Scientist: How does the starting design sit? It is a nanobody against an RNA recognition motif, with both chains numbered sequentially.

Target: MQENNKLYVGNLPYTIDDDALANLFAGIEGVEVAEAKVIIDKFSGRSKGFGFVTVANDEMAQVAITAMNGKEVEGREIVVNIAKPMTNRDDRRPSGGGRQNYGRTYR

Nanobody: QVQLVESGGGLVQAGGSLRLSCTASGYGFSIYDMAWYRQAPGKERELVAAISSDGRADYADSVKGRFTISRDNTKNTVSLQMDSLKPEDTAVYYCNADAFNPGTYSYIDFWGQGTQVTVSS

Structure prediction before any mutation:
Amino acid sequence: MQENNKLYVGNLPYTIDDDALANLFAGIEGVEVAEAKVIIDKFSGRSKGFGFVTVANDEMAQVAITAMNGKEVEGREIVVNIAKPMTNRDDRRPSGGGRQNYGRTYR
Amino acid sequence: QVQLVESGGGLVQAGGSLRLSCTASGYGFSIYDMAWYRQAPGKERELVAAISSDGRADYADSVKGRFTISRDNTKNTVSLQMDSLKPEDTAVYYCNADAFNPGTYSYIDFWGQGTQVTVSS
């Protein structure tokens, strides 16, 4: 329902799983975590180094970005941005807006 | 939103062959990585084969040389040719599609309902 309440979290240490990701954001005053998911490379079974955190509303998402973007976690500076939702009208959105090495693009 | 429908399962004797098919509805099929997973009774779901959006394939060790994954972007299908089938291949086989869009930081992950494959000795 609230489309601006999902966060992309990048540059994660590979040791971070779903529960650890949820705990990182649950520790922020004023933030309620609804869901956390680390994306796993289906070819290797290992973390791809990014995931998503859904918080209760847009305001909490902004609080979480301010608190966590650029923070050092286990020696890595993580990236936190709003994840834009896929709309029901357009499942064919191109992937050409930014450049990022997907761990499985060479497969 | 993508919907995935599997077909081609059934009962076959050991040493036989089956071809599974998965048809995706919706736009954007050519950007998805596609995969087949399977789950036998009492076991965890495992990856069987995957094929990237650019056509590169990978296989579980237990099926290499016997199974072949392929995709047809004009028909929005991914297929799994299963040859030299063994009783231990008996499982429900699931189609999976996923994609990440770095321009919007969006990620999608869809699963089919599964199709039963039973290999009798």

Colleague: Every structure and outcome here is computed, and no affinity is measured. The binder's CDR3 lies across the target's sheet: F100 meets Y8, F50 and F52; Y105 meets Y8, N81 and A83; Y107 meets I39 and F52. Binder T104 makes a backbone hydrogen bond with target K84, while S106 and I108 rest on target M86. Binder N96 and D98 hold target K42 by a hydrogen bond and a salt bridge, and A50 and D58 in CDR2 touch target F43.

Scientist: What does P102→A + T104→D + Y105→L do to the binder?

Colleague: Computed binding goes down. These CDR3 residues originally touch target S95, K84 and the Y8 patch, respectively, and the mutant has no reliable pose. Losing the tyrosine ring or the proline's stiffness may matter, but the effects cannot be separated.

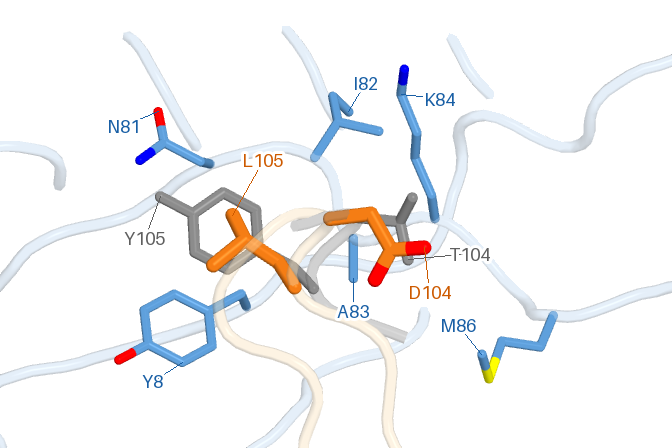
Y105→L and T104→D near target Y8, N81 and K84, with old side chains gray, new ones orange and target residues blue. Throughout, dashed lines are the polar contacts of just the one model drawn; the discussion ignores those that don't recur across predictions.

Scientist: And I31→R + P102→I + Y105→W?

Colleague: It scores below the parent sequence. I31 in CDR1 only grazes target R93, and the mutant's contacts are uncertain. Tryptophan keeps a ring at 105 but might fit poorly among target Y8, N81 and A83.

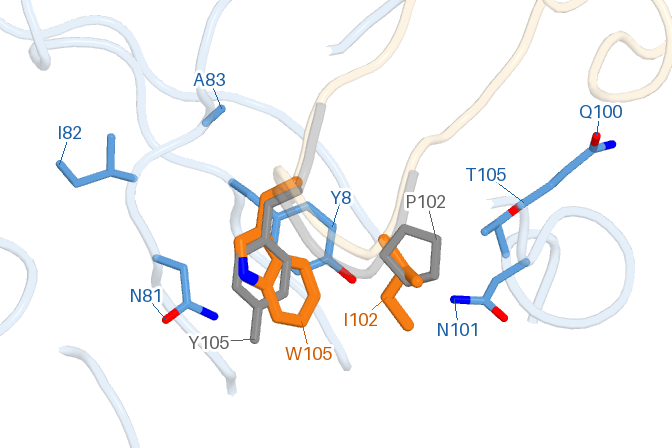
Y105→W and P102→I with target Y8, N81 and A83.

Scientist: What about A50→Q + T104→W + S106→W?

Colleague: The predicted effect is negative. Small side chains against target F43, K84 and M86 all grow, so crowding is plausible, though no dependable pose shows it.

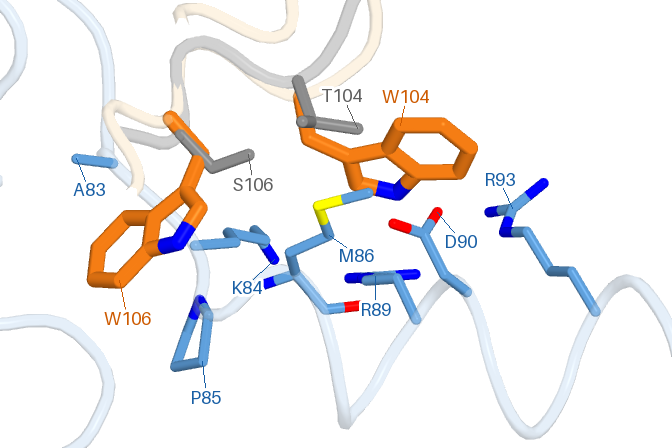
S106→W and T104→W beside target K84, P85 and M86.

Scientist: How does I31→R + D109→N fare?

Colleague: Computed binding goes up, and this becomes the parent sequence. The pose shifts, and binder 31 now brushes target R92 and P94 instead of R93. Position 109 in CDR3 has no lasting contact either way. The binder becomes more positive, but these contacts do not explain the gain.

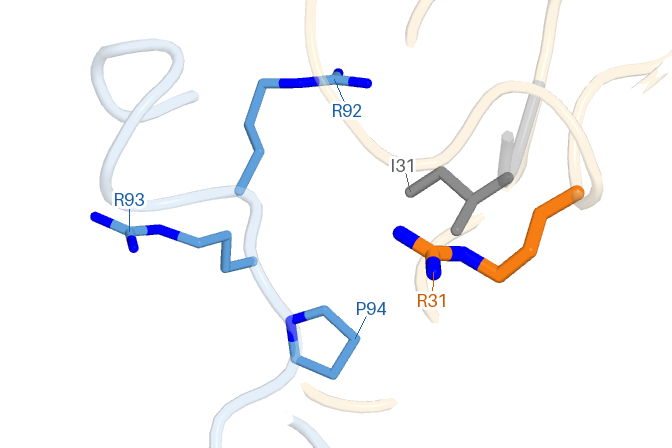
I31→R near target R92, R93 and P94.

Scientist: What happens with I51→T + R56→W in CDR2?

Colleague: That mutant is inferior by the score. Both original residues skim target F43. In the shifted pose threonine still does, while tryptophan finds no stable partner, so its ring seems to add nothing.

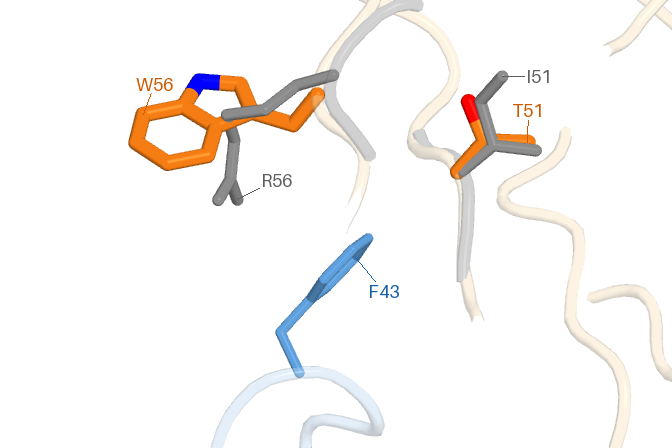
R56→W and I51→T near target F43, with the old binder laid onto the new pose.

Scientist: And R56→D + F100→I?

Colleague: Computed binding goes down sharply, and the pose becomes uncertain. In the parent sequence, binder F100 lies against target Y8 and F50, rings that a branched isoleucine probably covers less well. The charge reversal near target F43 could also contribute.

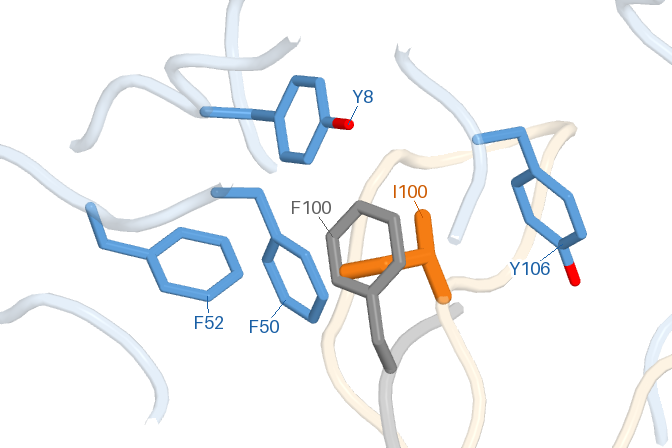
F100→I with target Y8, F50 and F52.

Scientist: What does Y105→P + Y107→W give?

Colleague: It is expected to be a much weaker binder, with no clear placement. Y105 by now hydrogen bonds to target N81 as well as touching Y8 and A83; proline lacks both ring and hydroxyl of tyrosine and constrains the backbone. Tryptophan may also overfill Y107's place against target I39, F50 and F52.

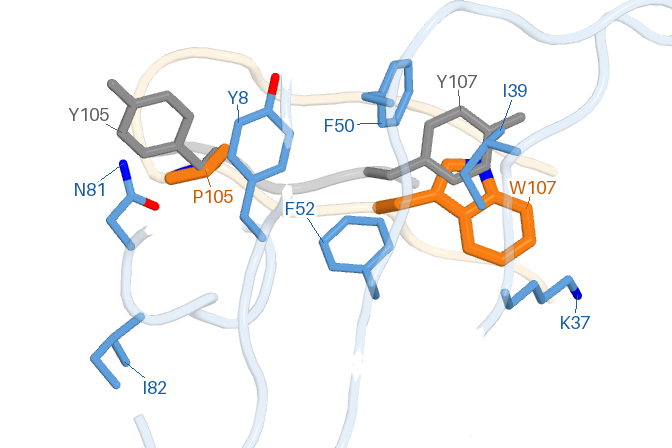
Y105→P and Y107→W among target Y8, I39, F52 and N81.

Scientist: How about D58→V + I108→M + F110→R?

Colleague: It scores above the parent sequence and replaces it. The pose moves, but binder 58 stays on target F43 and 108 on target M86; 110 in CDR3 has no persistent contact before or after. Valine plausibly suits a phenyl ring better than a charged aspartate does, and flexible methionine may settle well against M86. None of these mutations is isolated.

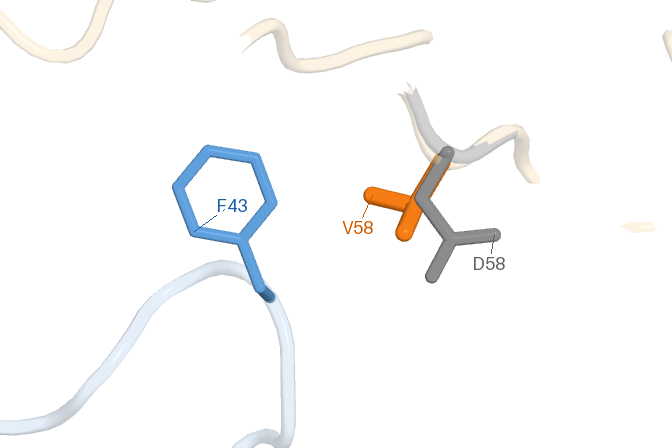
D58→V beside target F43, with the old binder laid onto the new pose.

Scientist: And S52→F + Y105→I + Y107→R?

Colleague: The predicted effect is strongly negative, leaving no trustworthy pose. Both tyrosines on the target's sheet are lost, and arginine would bring charge to the nonpolar target I39, F50 and F52. Binder 52 also becomes bulky where serine already touches target F43.

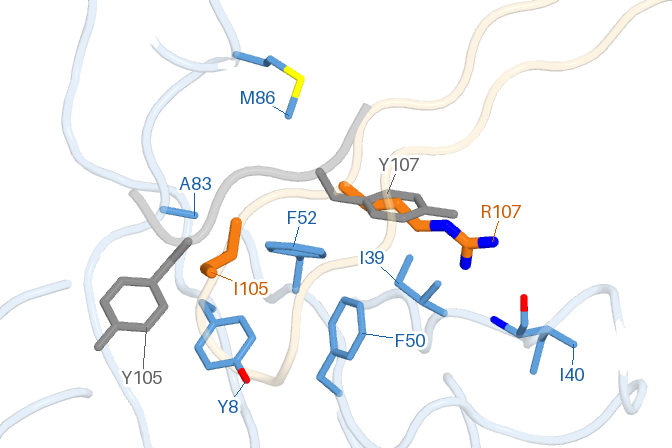
Y105→I and Y107→R near target Y8, I39 and F52, with the mutant laid onto the earlier pose.

Scientist: What comes of R31→I + A99→S + T104→V?

Colleague: Computed binding goes down. Binder I31 presses on target R93 and P94, whereas arginine only grazes R93 and T105, and binder 99 loses its faint touch on target M86. V104 still meets target K84, but the backbone hydrogen bond is gone, as is binder Y105's contact with target A83. Valine has the same backbone groups, so the loss likely reflects the shifted pose.

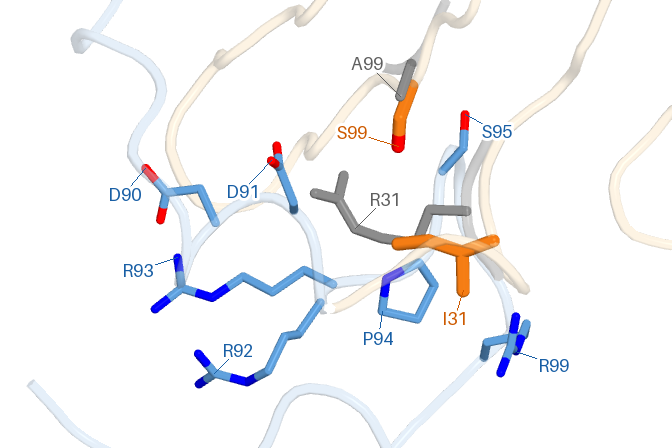
R31→I and A99→S with target R92, R93 and P94.

Scientist: And S30→W + A35→Q + I51→W?

Colleague: It scores far below the parent sequence. Neither tryptophan settles on the target, so binder 51 loses its light contact with F43. Q35 still touches target K42, but as the pose shifts, binder N96 loses its hydrogen bond to that lysine, A50 leaves it, and D33 leaves target F43. Binder Y27 gains target D91, which seems poor compensation for a loosened hold on the K42 loop.

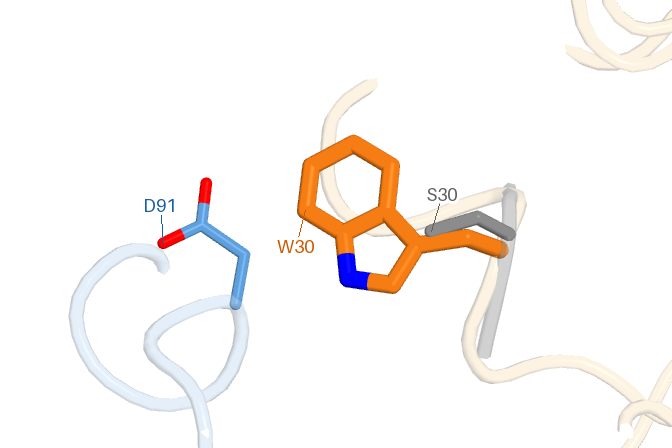
S30→W near target D91, with the old binder laid onto the new pose.

Scientist: What about A50→W + P102→E + S106→V?

Colleague: This one is markedly inferior by the score and cannot be placed reliably. Binder A50 sits against target K42 and F43, where tryptophan may not fit, and S106 lies on target M86. P102 has no regular contact in the parent sequence but could shape the loop.

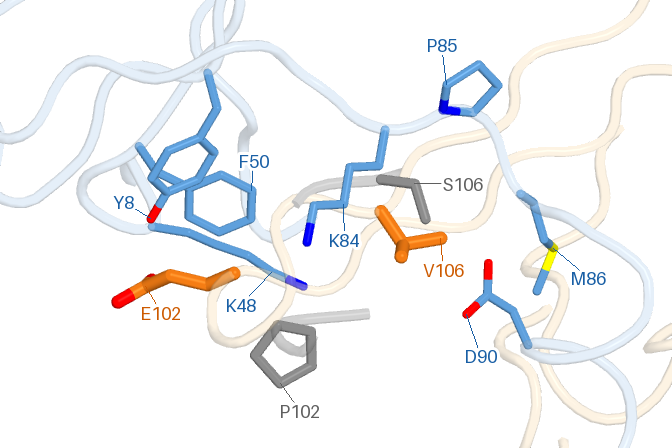
S106→V and P102→E with target K48, K84 and M86.

Scientist: How does G28→A + D54→E + Y107→V do?

Colleague: Computed binding goes down steeply, with no convincing pose. Binder G28 and D54 have no settled contacts, making Y107 the likeliest cause: valine is probably too short to span target I39, F50 and F52.

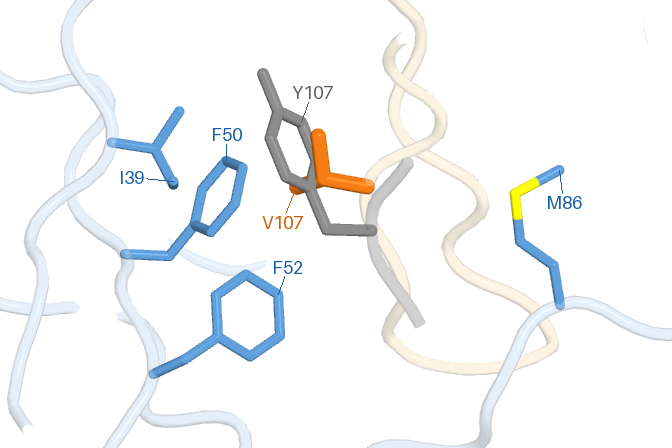
Y107→V facing target I39, F50 and F52.

Scientist: And S52→W + S53→Y + S106→V?

Colleague: The predicted effect is negative and large. Binder W52 keeps serine's contact with target F43, 53 stays unengaged, and V106 touches target K84 as well as M86. The pose shifts, with binder D33 trading its F43 contact for a backbone hydrogen bond to target K42. The contacts do not clearly account for such a drop.

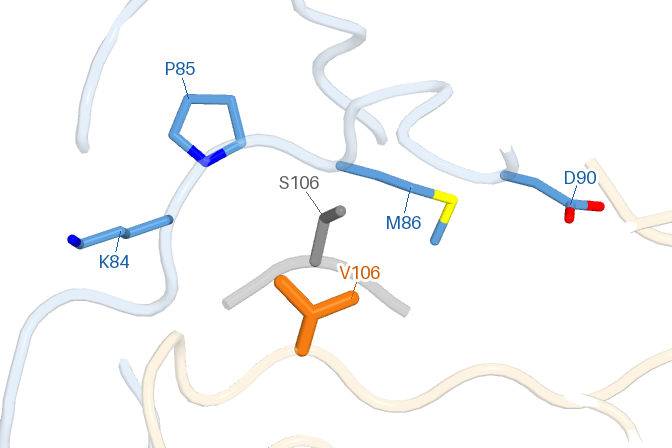
S106→V beside target K84, P85 and M86.

Scientist: What does R31→W + Y32→R + G55→W do?

Colleague: The mutant scores far below the parent sequence, and its pose is unresolved. Binder R31 only skims target R93 and T105, and Y32 and G55 make no consistent contact. Contacts explain little here; the shapes of CDR1 and CDR2 may be disturbed.

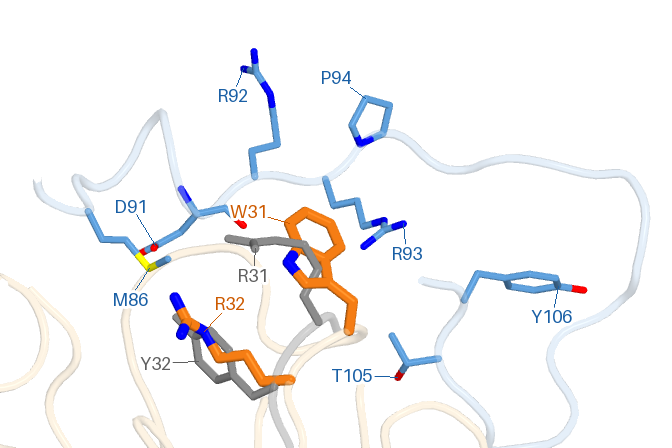
R31→W and Y32→R near target R92, R93 and P94, with the mutant laid onto the earlier pose.

Scientist: And R31→L + S106→I + Y107→N?

Colleague: It is expected to be a far weaker binder, with no firm pose. A small polar asparagine is unlikely to replace tyrosine on target I39, F50 and F52. Binder 106 also loses its hydroxyl beside target M86, and 31 its charge near target R93.

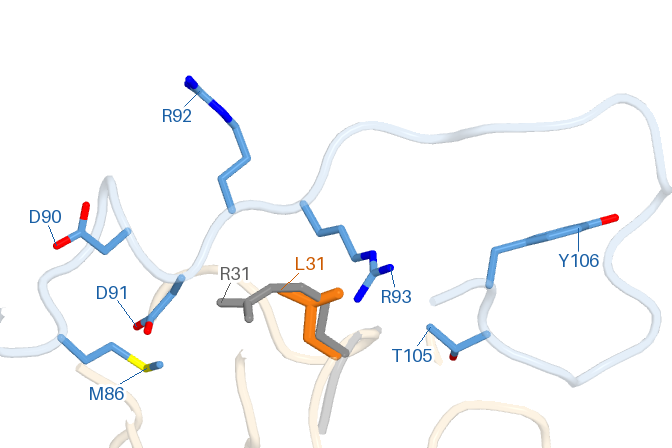
R31→L near target D90, R92 and R93, with the mutant laid onto the earlier pose.

Scientist: What about A99→S + N101→Q + G103→A in CDR3?

Colleague: This mutant is superior by the score and is carried forward. In a shifted pose, binder Q101 rests against target M86, which asparagine only brushes, perhaps thanks to its extra methylene. Binder 99 still grazes M86, and 103 stays clear, though alanine could stiffen the loop. A99→S also appears in a mutant that scores lower, so it earns no separate credit.

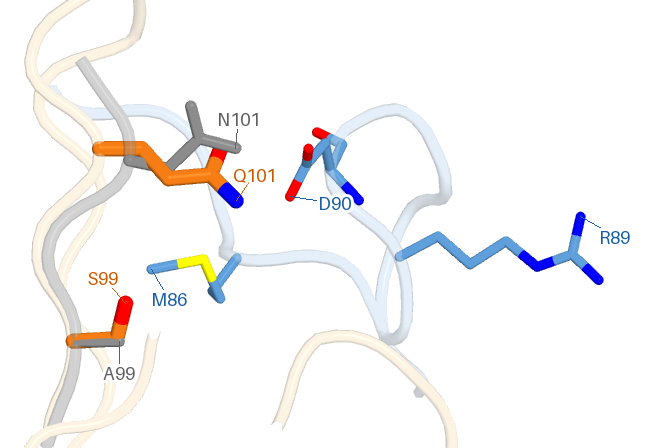
N101→Q and A99→S near target M86, R89 and D90, with the old binder laid onto the new pose.

Scientist: Which design is best overall?

Colleague: That last mutant, which carries I31→R + D58→V + A99→S + N101→Q + G103→A + I108→M + D109→N + F110→R. It scores far above the start, although its modelled interface is only moderately certain.

Final sequence: QVQLVESGGGLVQAGGSLRLSCTASGYGFSRYDMAWYRQAPGKERELVAAISSDGRAVYADSVKGRFTISRDNTKNTVSLQMDSLKPEDTAVYYCNADSFQPATYSYMNRWGQGTQVTVSS

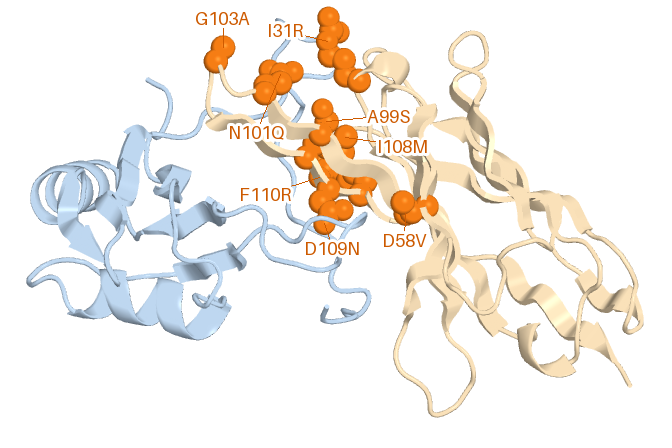
The final complex, with the target pale blue, the binder pale orange and side chains that differ from the start as orange spheres.

Scientist: So what does this target want from a binder?

Colleague: The predictions favor aromatic side chains over its sheet: binder F100 on target Y8, F50 and F52, Y105 on Y8, N81 and A83, and Y107 on I39 and F52. Along the target's next loop they favor binder T104 and a small polar S106, both hydrogen bonded to the K84 backbone, with the longer, flexible Q101 and M108 against M86.

Target K42 is best served by binder N96 and the acidic D98, with alanines at 35 and 50 leaving room, and target F43 by compact neighbors such as binder S52 and V58. At the edge, binder Y27 and R31 reach target R92 and D90.

The predictions disfavor replacing those CDR3 aromatics, even with tryptophan at 105 or 107, and adding bulk at 50, 52, 104 or 106. Every mutant combines mutations, so these preferences remain inferences.